# Designing a minibinder against a DUF4398 domain-containing protein

A helical surface rich in charged and polar side chains poses a chemical problem: these groups are already well solvated, so a binder must compensate for any water it displaces. The target here, a DUF4398 domain-containing protein from Prevotellaceae, presents such a surface, interspersed with leucine, valine and alanine. The binder has 72 residues and two helices.

Target sequence: MKHLVVILLFPMFNLAINAQTSSFYVRQAQSYQREAAYYLRQAESYQREADYYNIQTQNNLRDAEYYVRQKKYDRAKIYQDRARNMADKALVYSHKAVKARDRAADYTKKANAMLSK

Starting binder: DDDDEDKDELIEELSALEIRFNLAVFKARRLKNKAKRQGNRELAEKLQAVIDALKAQARRAGEIIEEAEDDD

The two are predicted to dock like this:
């Protein structure tokens, strides 16, 4: 009777330790998931800026094309210069969005690694 | 004379811009392929949208160059 109780209590004690360890890894995973969510929101904000400047790039190229058709090349140059400036800004924000999504993916990997323990 | 100089400068600037867009497409494709290898499907899809937008911009710049050259 006593040896059976001791034999059964040892597996139950190990199960309790494993449950406590799993809870720690779940809490760590949740922290990494919050970091991933933060960087995804940041990426979405940068992407909205990039989208705005991409629209402005296209608008200015359309205006440059309109003045080229009228052979007003001095006026078309103004809109081409504006389009270049807007494209530069769009590329900066696109790069920032990609970097933020990469960081979010890194935190998602860390969360998944914790959950697989 | 001044019009010809303005046209030539515009074509040069648009050619530089078209090259810049095509270079950005090349870089975005490398990043898309990396995202696919890492299993990041969402980033790969967002990068494809970026590629499509850049290709449209490069095409528009090329069309303006052709329009300017056709006035001769």
């Amino acid at each position: 009777m006593k040896h059976l109780v001791v034999i059964l209590l040892f597996p139950m004690f190990n199960l309790a330790i494993n449950a406590q360890t799993s809870s720690f890894y779940v809490r760590q995973a949740q922290s990494y998931q919050r970091e991933a969510a933060y960087y995804l929101r940041q990426a979405e904000s940068y992407q909205r800026e990039a989208d705005y400047y991409n629209i402005q790039t296209q608008n200015n190229l359309r205006d440059a094309e309109y003045y080229v058709r009228q052979k007003k090349y001095d006026r078309a140059k103004i809109y081409q210069d504006r389009a270049r400036n807007m494209a530069d800004k769009a590329l900066v924000y696109s790069h920032k969005a990609v970097k933020a999504r990469d960081r979010a993916a890194d935190y998602t990997k860390k969360a998944n690694a914790m959950l697989s323990k | 004379d001044d019009d010809d100089e303005d046209k030539d400068e515009l074509i040069e600037e648009l050619s530089a811009l078209e090259i810049r867009f095509n270079l950005a497409v090349f870089k975005a494709r490398r990043l898309k392929n990396k995202a696919k290898r890492q299993g990041n499907r969402e980033l790969a899809e967002k990068l494809q949208a970026v590629i499509d937008a850049l290709k449209a911009q490069a095409r528009r710049a090329g069309e303006i160059i052709e329009e300017a050259e056709d006035d001769d």

All structures and binding effects below are computed predictions, not laboratory observations. Each step makes one mutation in the reference, the best design so far, which is initially the starting binder.

## Step 1: L14K

Binder L14, in the first helix, rests against target Q80. Lysine here gives a large predicted loss, and the model no longer places the binder with confidence. A likely cause is that a charged group is costly to bury where leucine supplied nonpolar surface.

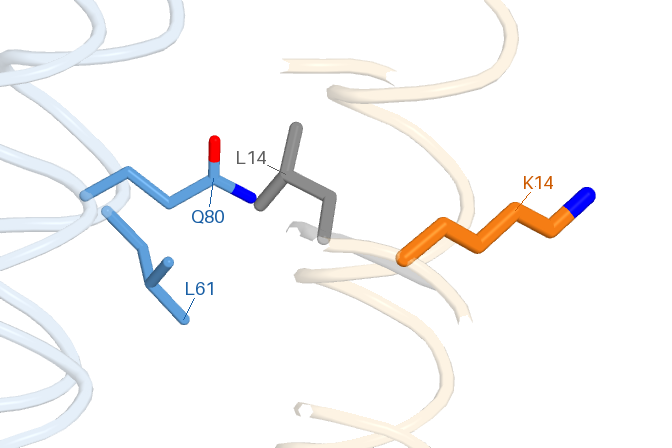
L14K beside target L61 and Q80, with the old side chain in gray, the new one in orange and target residues in blue. Only one of the repeated predictions is pictured each time, with dashes for its possible hydrogen bonds; the text counts only contacts that most of the models share.

## Step 2: I64L

In the second helix, binder I64 lies against target L61, E65 and V68. Its isomer leucine is expected to reduce affinity sharply. The new side chain keeps target E65 and V68 but trades L61 for A64, and contacts shift elsewhere, with binder L17 leaving target R84. Isoleucine's branching pattern probably fits this patch better.

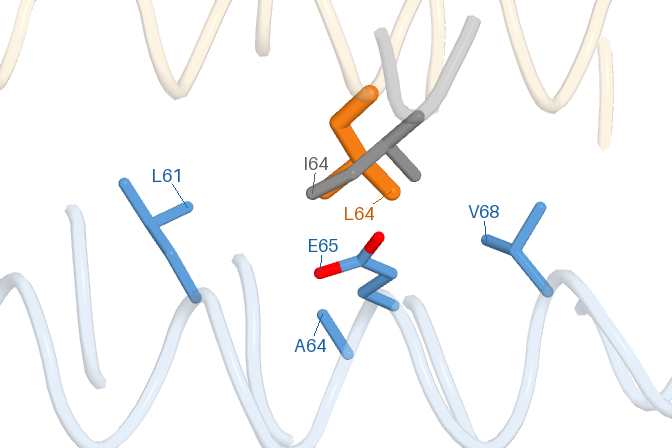
I64L with target L61, A64, E65 and V68.

## Step 3: E9D

Binder E9, in the first helix, forms a salt bridge with target K77. With aspartate, predicted binding is essentially unchanged. The shorter acid still pairs with the lysine, whose flexibility presumably absorbs the difference in reach. The reference keeps E9.

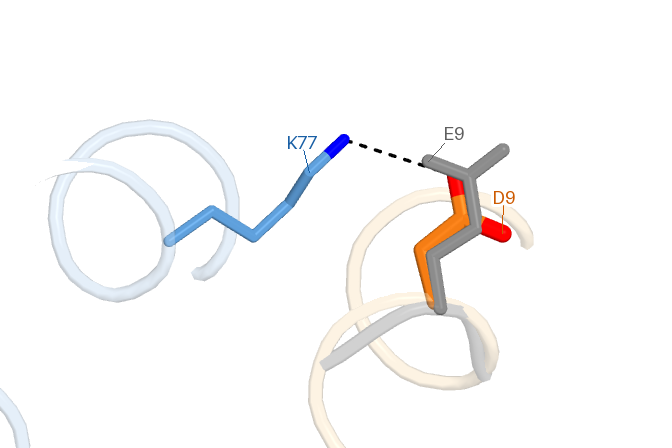
E9D with target K77.

## Step 4: F21I

The ring of binder F21, midway along the first helix, covers target A87. Predicted affinity decreases when isoleucine replaces it. The smaller residue makes no lasting contact with the target, suggesting that a long side chain is needed to reach a partner as small as alanine.

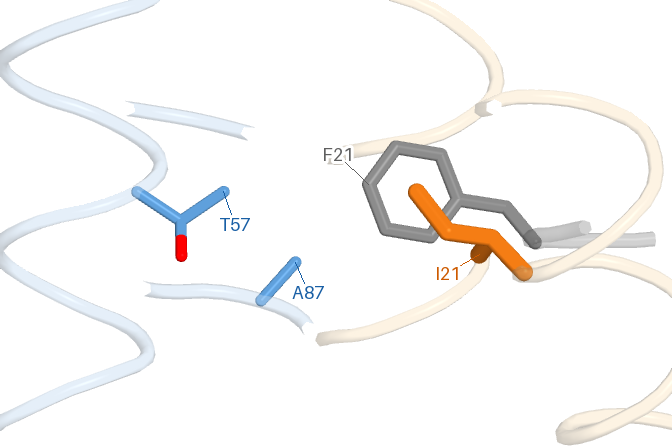
F21I with target T57 and A87.

## Step 5: L10I

Binder L10, early in the first helix, nestles among target A76, K77 and Q80. The predicted effect of isoleucine is strongly negative. Contact with target Q80 disappears, as does the salt bridge from binder D6 to target K77. Branching next to the backbone may keep the side chain from filling the space that leucine occupies.

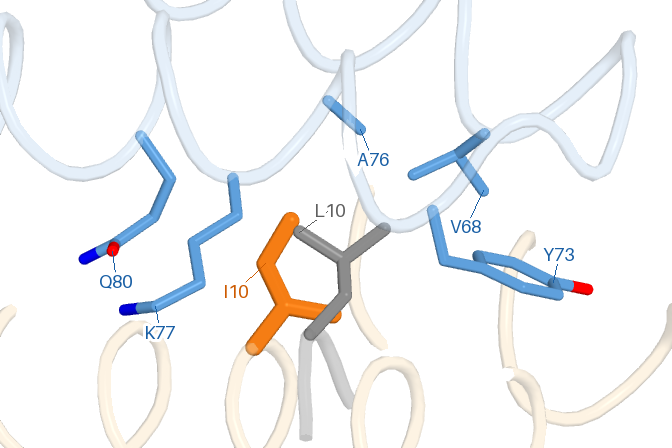
L10I with target V68, Y73, A76, K77 and Q80.

## Step 6: Q38L

Binder Q38, toward the end of the first helix, has no persistent partner on the target. Mutation to leucine produces a predicted loss. Leucine finds no partner either, so the contacts do not explain the result.

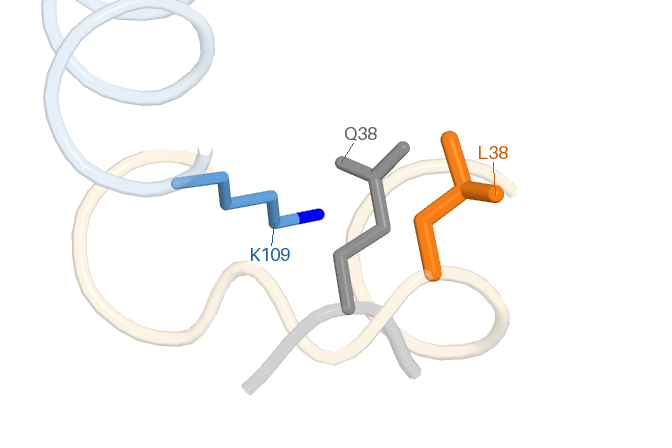
Q38L with target K109.

## Step 7: E9Q

This mutation removes the charge with which binder E9 pairs with target K77. Predicted affinity stays about level. Glutamine lies against the lysine and hydrogen-bonds to it, so the charge appears dispensable. The reference is retained.

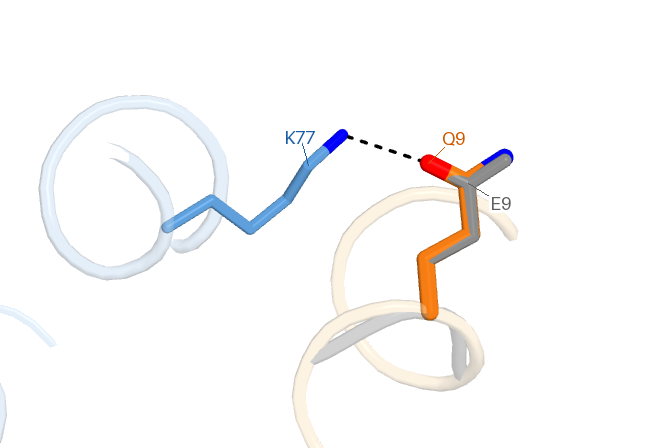
E9Q with target K77.

## Step 8: A68G

Binder A68, late in the second helix, only grazes target V68 and Y73. Replacing it with glycine brings a large predicted loss. Only a faint touch on target V68 remains, and more distant contacts rearrange. Glycine may loosen the helix as well as leave a gap where the methyl group sat.

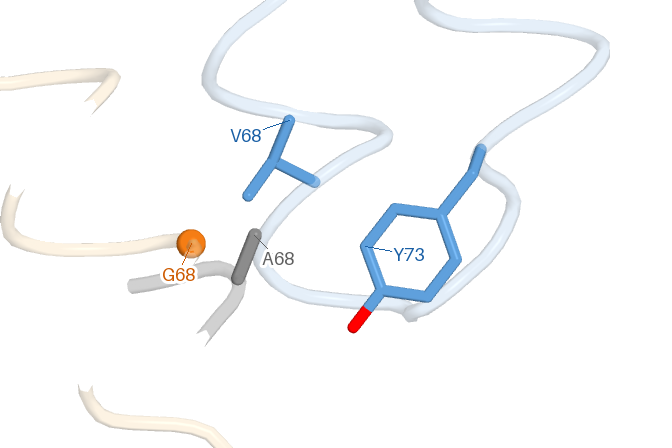
A68G with target V68 and Y73.

## Step 9: L10V

Valine is next in place of binder L10, which touches target A76, K77 and Q80. Predicted binding is greatly reduced. Like isoleucine, valine misses target Q80, and binder D6 again loses its salt bridge to target K77. Both β-branched residues thus point to a need for leucine's shape and reach.

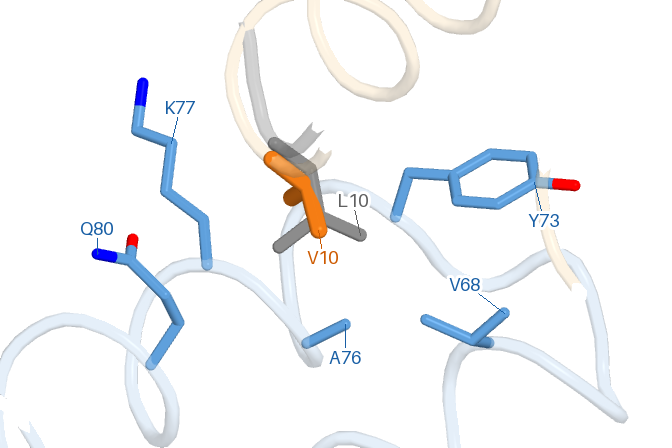
L10V with target V68, Y73, A76, K77 and Q80.

## Step 10: Q57L

Binder Q57, in the second helix, hydrogen-bonds to target N54. Leucine is expected to enhance affinity, and this design becomes the reference. The hydrogen bond gives way to packing against target T57 and Q58. A compact nonpolar group on the carbon atoms of these polar residues plausibly offers more than a hydrogen bond that competes with water.

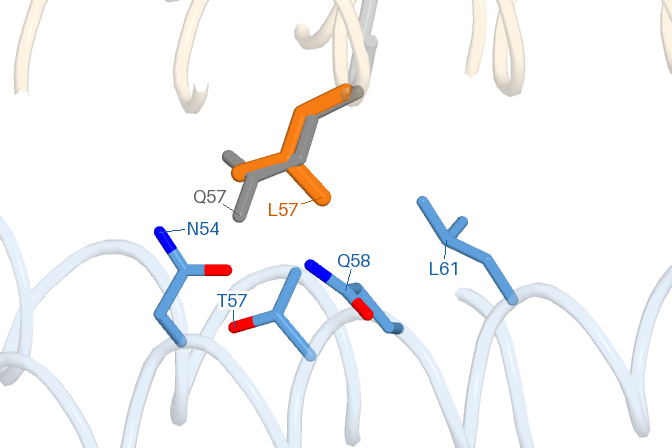
Q57L with target N54, T57, Q58 and L61.

## Step 11: R20Y

In the first helix, binder R20 forms a salt bridge with target D88 and touches target L91. Tyrosine yields a predicted gain and joins L57 in the reference. It lies against target R84 and L91 and hydrogen-bonds to D88, while binder A24 and L54 also meet target L91. Tyrosine seems suited to this mixed patch, offering a ring for packing and a hydroxyl for the acid.

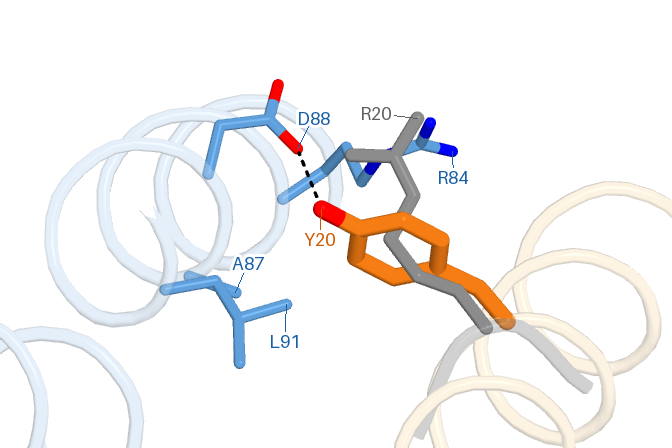
R20Y with target R84, A87, D88 and L91.

## Step 12: E9I

Isoleucine now replaces binder E9, the salt-bridge partner of target K77. The predicted effect is roughly neutral, and the reference stands. Isoleucine simply leans on the lysine. With acidic, amide and nonpolar residues all tolerated, this salt bridge probably contributes little net stability.

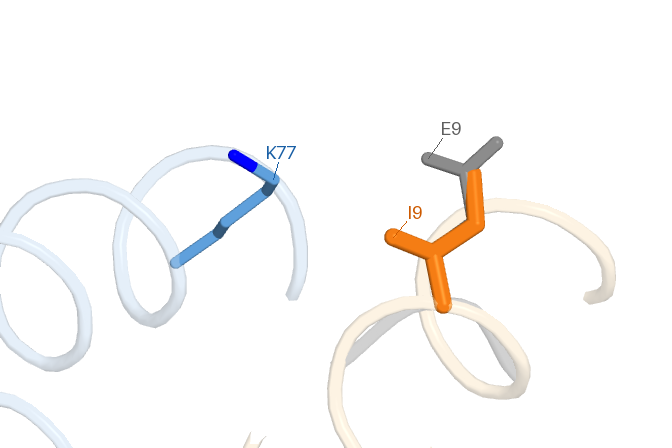
E9I with target K77.

## Step 13: A68L

Leucine puts a larger side chain at binder A68, which brushes target V68 and Y73. Predicted affinity decreases. Leucine makes fuller contact with both residues, but neighbouring binder E67 shifts from target R69 toward E65, another acid. Together with the glycine result, this suggests a tight, helical position best served by alanine.

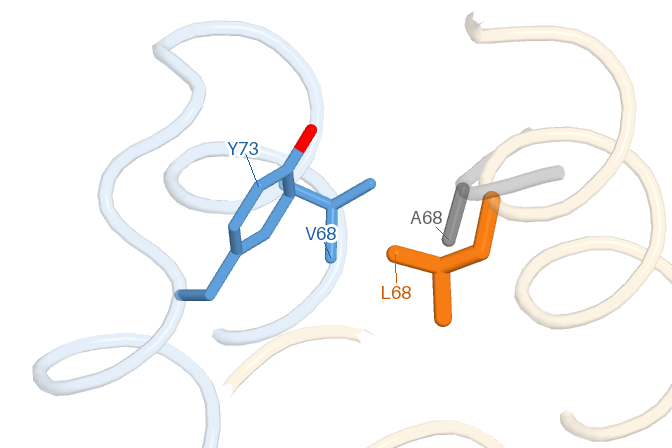
A68L with target V68 and Y73.

## Step 14: R60Q

Binder R60, in the second helix, touches target L61 and forms a salt bridge with target E65. With glutamine, predicted binding is improved, and the mutation is carried forward alongside Y20 and L57. The amide keeps the contact with target L61 and hydrogen-bonds to the backbone of target Q58. This bond, and perhaps the removal of positive charge near target R62, may outweigh the lost ion pair.

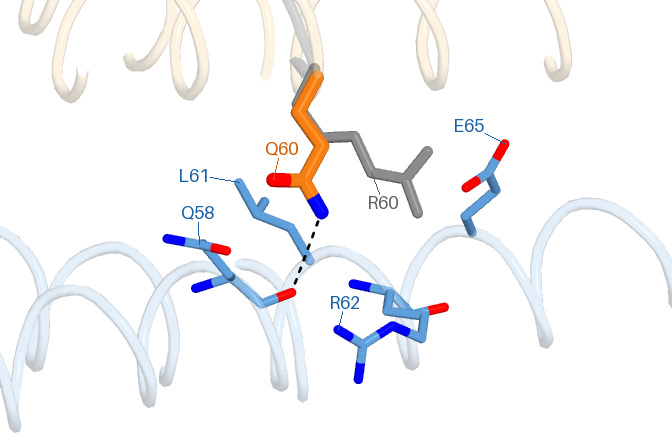
R60Q with target Q58, L61, R62 and E65.

## Step 15: D71S

Binder D71, in the C-terminal tail, hydrogen-bonds to target Y73. Serine leaves predicted binding much as it was, so the reference keeps aspartate. The hydrogen bond survives and serine also touches target K71, although binder D6 loses its salt bridge to target K77. A small polar residue appears sufficient here.

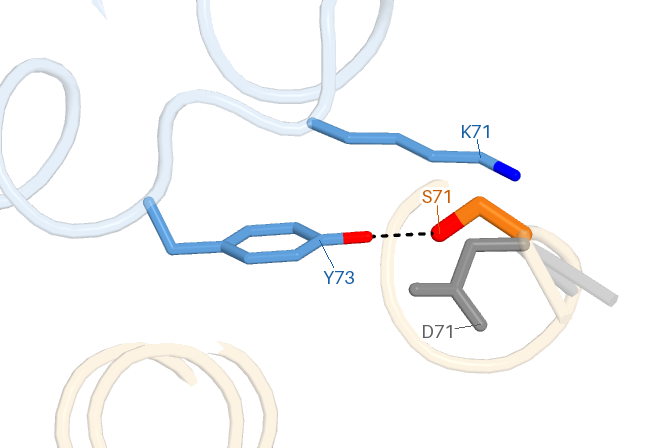
D71S with target K71 and Y73.

## Step 16: L57F

Binder L57 sits against target T57 and Q58. For phenylalanine, the predicted effect is negative. The ring also reaches target N54 and L61, but binder Q60 loses its hydrogen bond to the backbone of target Q58. The position seems to favor nonpolar bulk only up to a point, beyond which neighbouring contacts are disturbed.

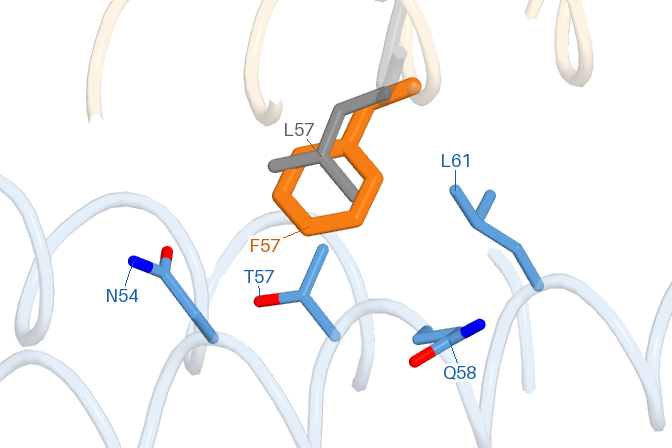
L57F with target N54, T57, Q58 and L61.

## Step 17: L43F

Near the start of the second helix, binder L43 contacts target V98 and R101. Phenylalanine is expected to reduce affinity. It keeps both partners, but binder L47 leaves target V98 and binder L54 leaves target L91. Despite some new contacts along the first helix, the ring may prop the second helix away from the target.

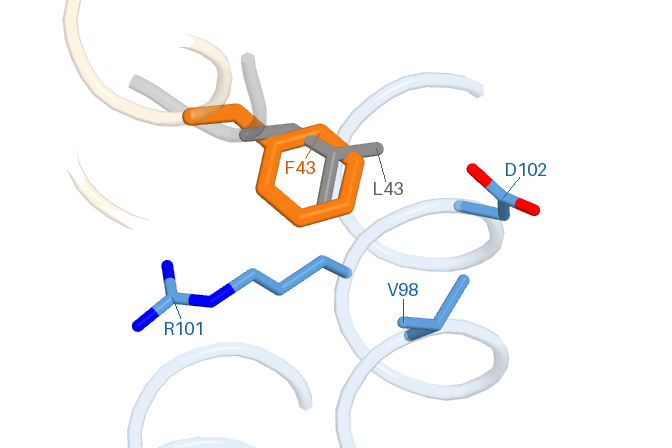
L43F with target V98, R101 and D102.

## The resulting design

The best design combines Q57L, R20Y and R60Q. Its predicted binding is greatly improved over the start, and its interface is modelled with confidence.

Final binder: DDDDEDKDELIEELSALEIYFNLAVFKARRLKNKAKRQGNRELAEKLQAVIDALKALARQAGEIIEEAEDDD

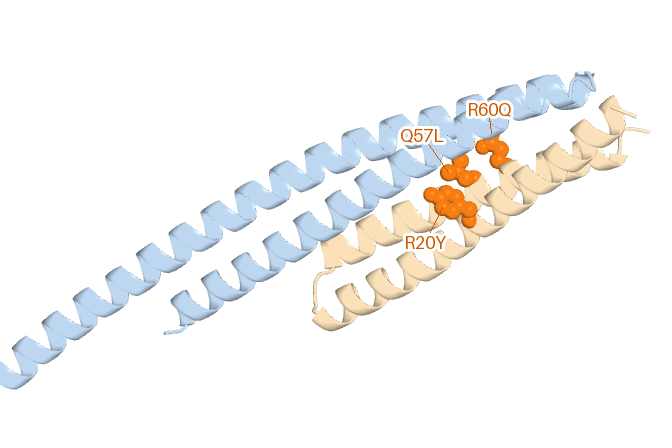
The final complex, with the target in pale blue, the binder in pale orange and side chains that differ from the start as orange spheres.

## What this target wants from a binder

The predictions favor closely fitted packing, even against polar target residues. On the binder's first helix, they favor leucine at position 10 against target A76, K77 and Q80, leucine at 14 against target Q80, and phenylalanine at 21 over target A87. Tyrosine at 20 serves target R84, D88 and L91 together.

On the second helix, they favor leucine at 43 against target V98 and R101, leucine at 57 against target T57 and Q58, and glutamine at 60 for the backbone of target Q58. Isoleucine at 64 fits target L61, E65 and V68, and alanine at 68 suits the space beside target V68 and Y73.

Binder position 9 is tolerant, and 71 accepts either aspartate or serine. The predictions weigh against lysine at 14, β-branched residues at 10 or 21, leucine at 38 or 64, glycine or leucine at 68, and phenylalanine at 43 or 57. Overall, they favor matching side-chain shape to the surface over adding bulk or preserving every salt bridge.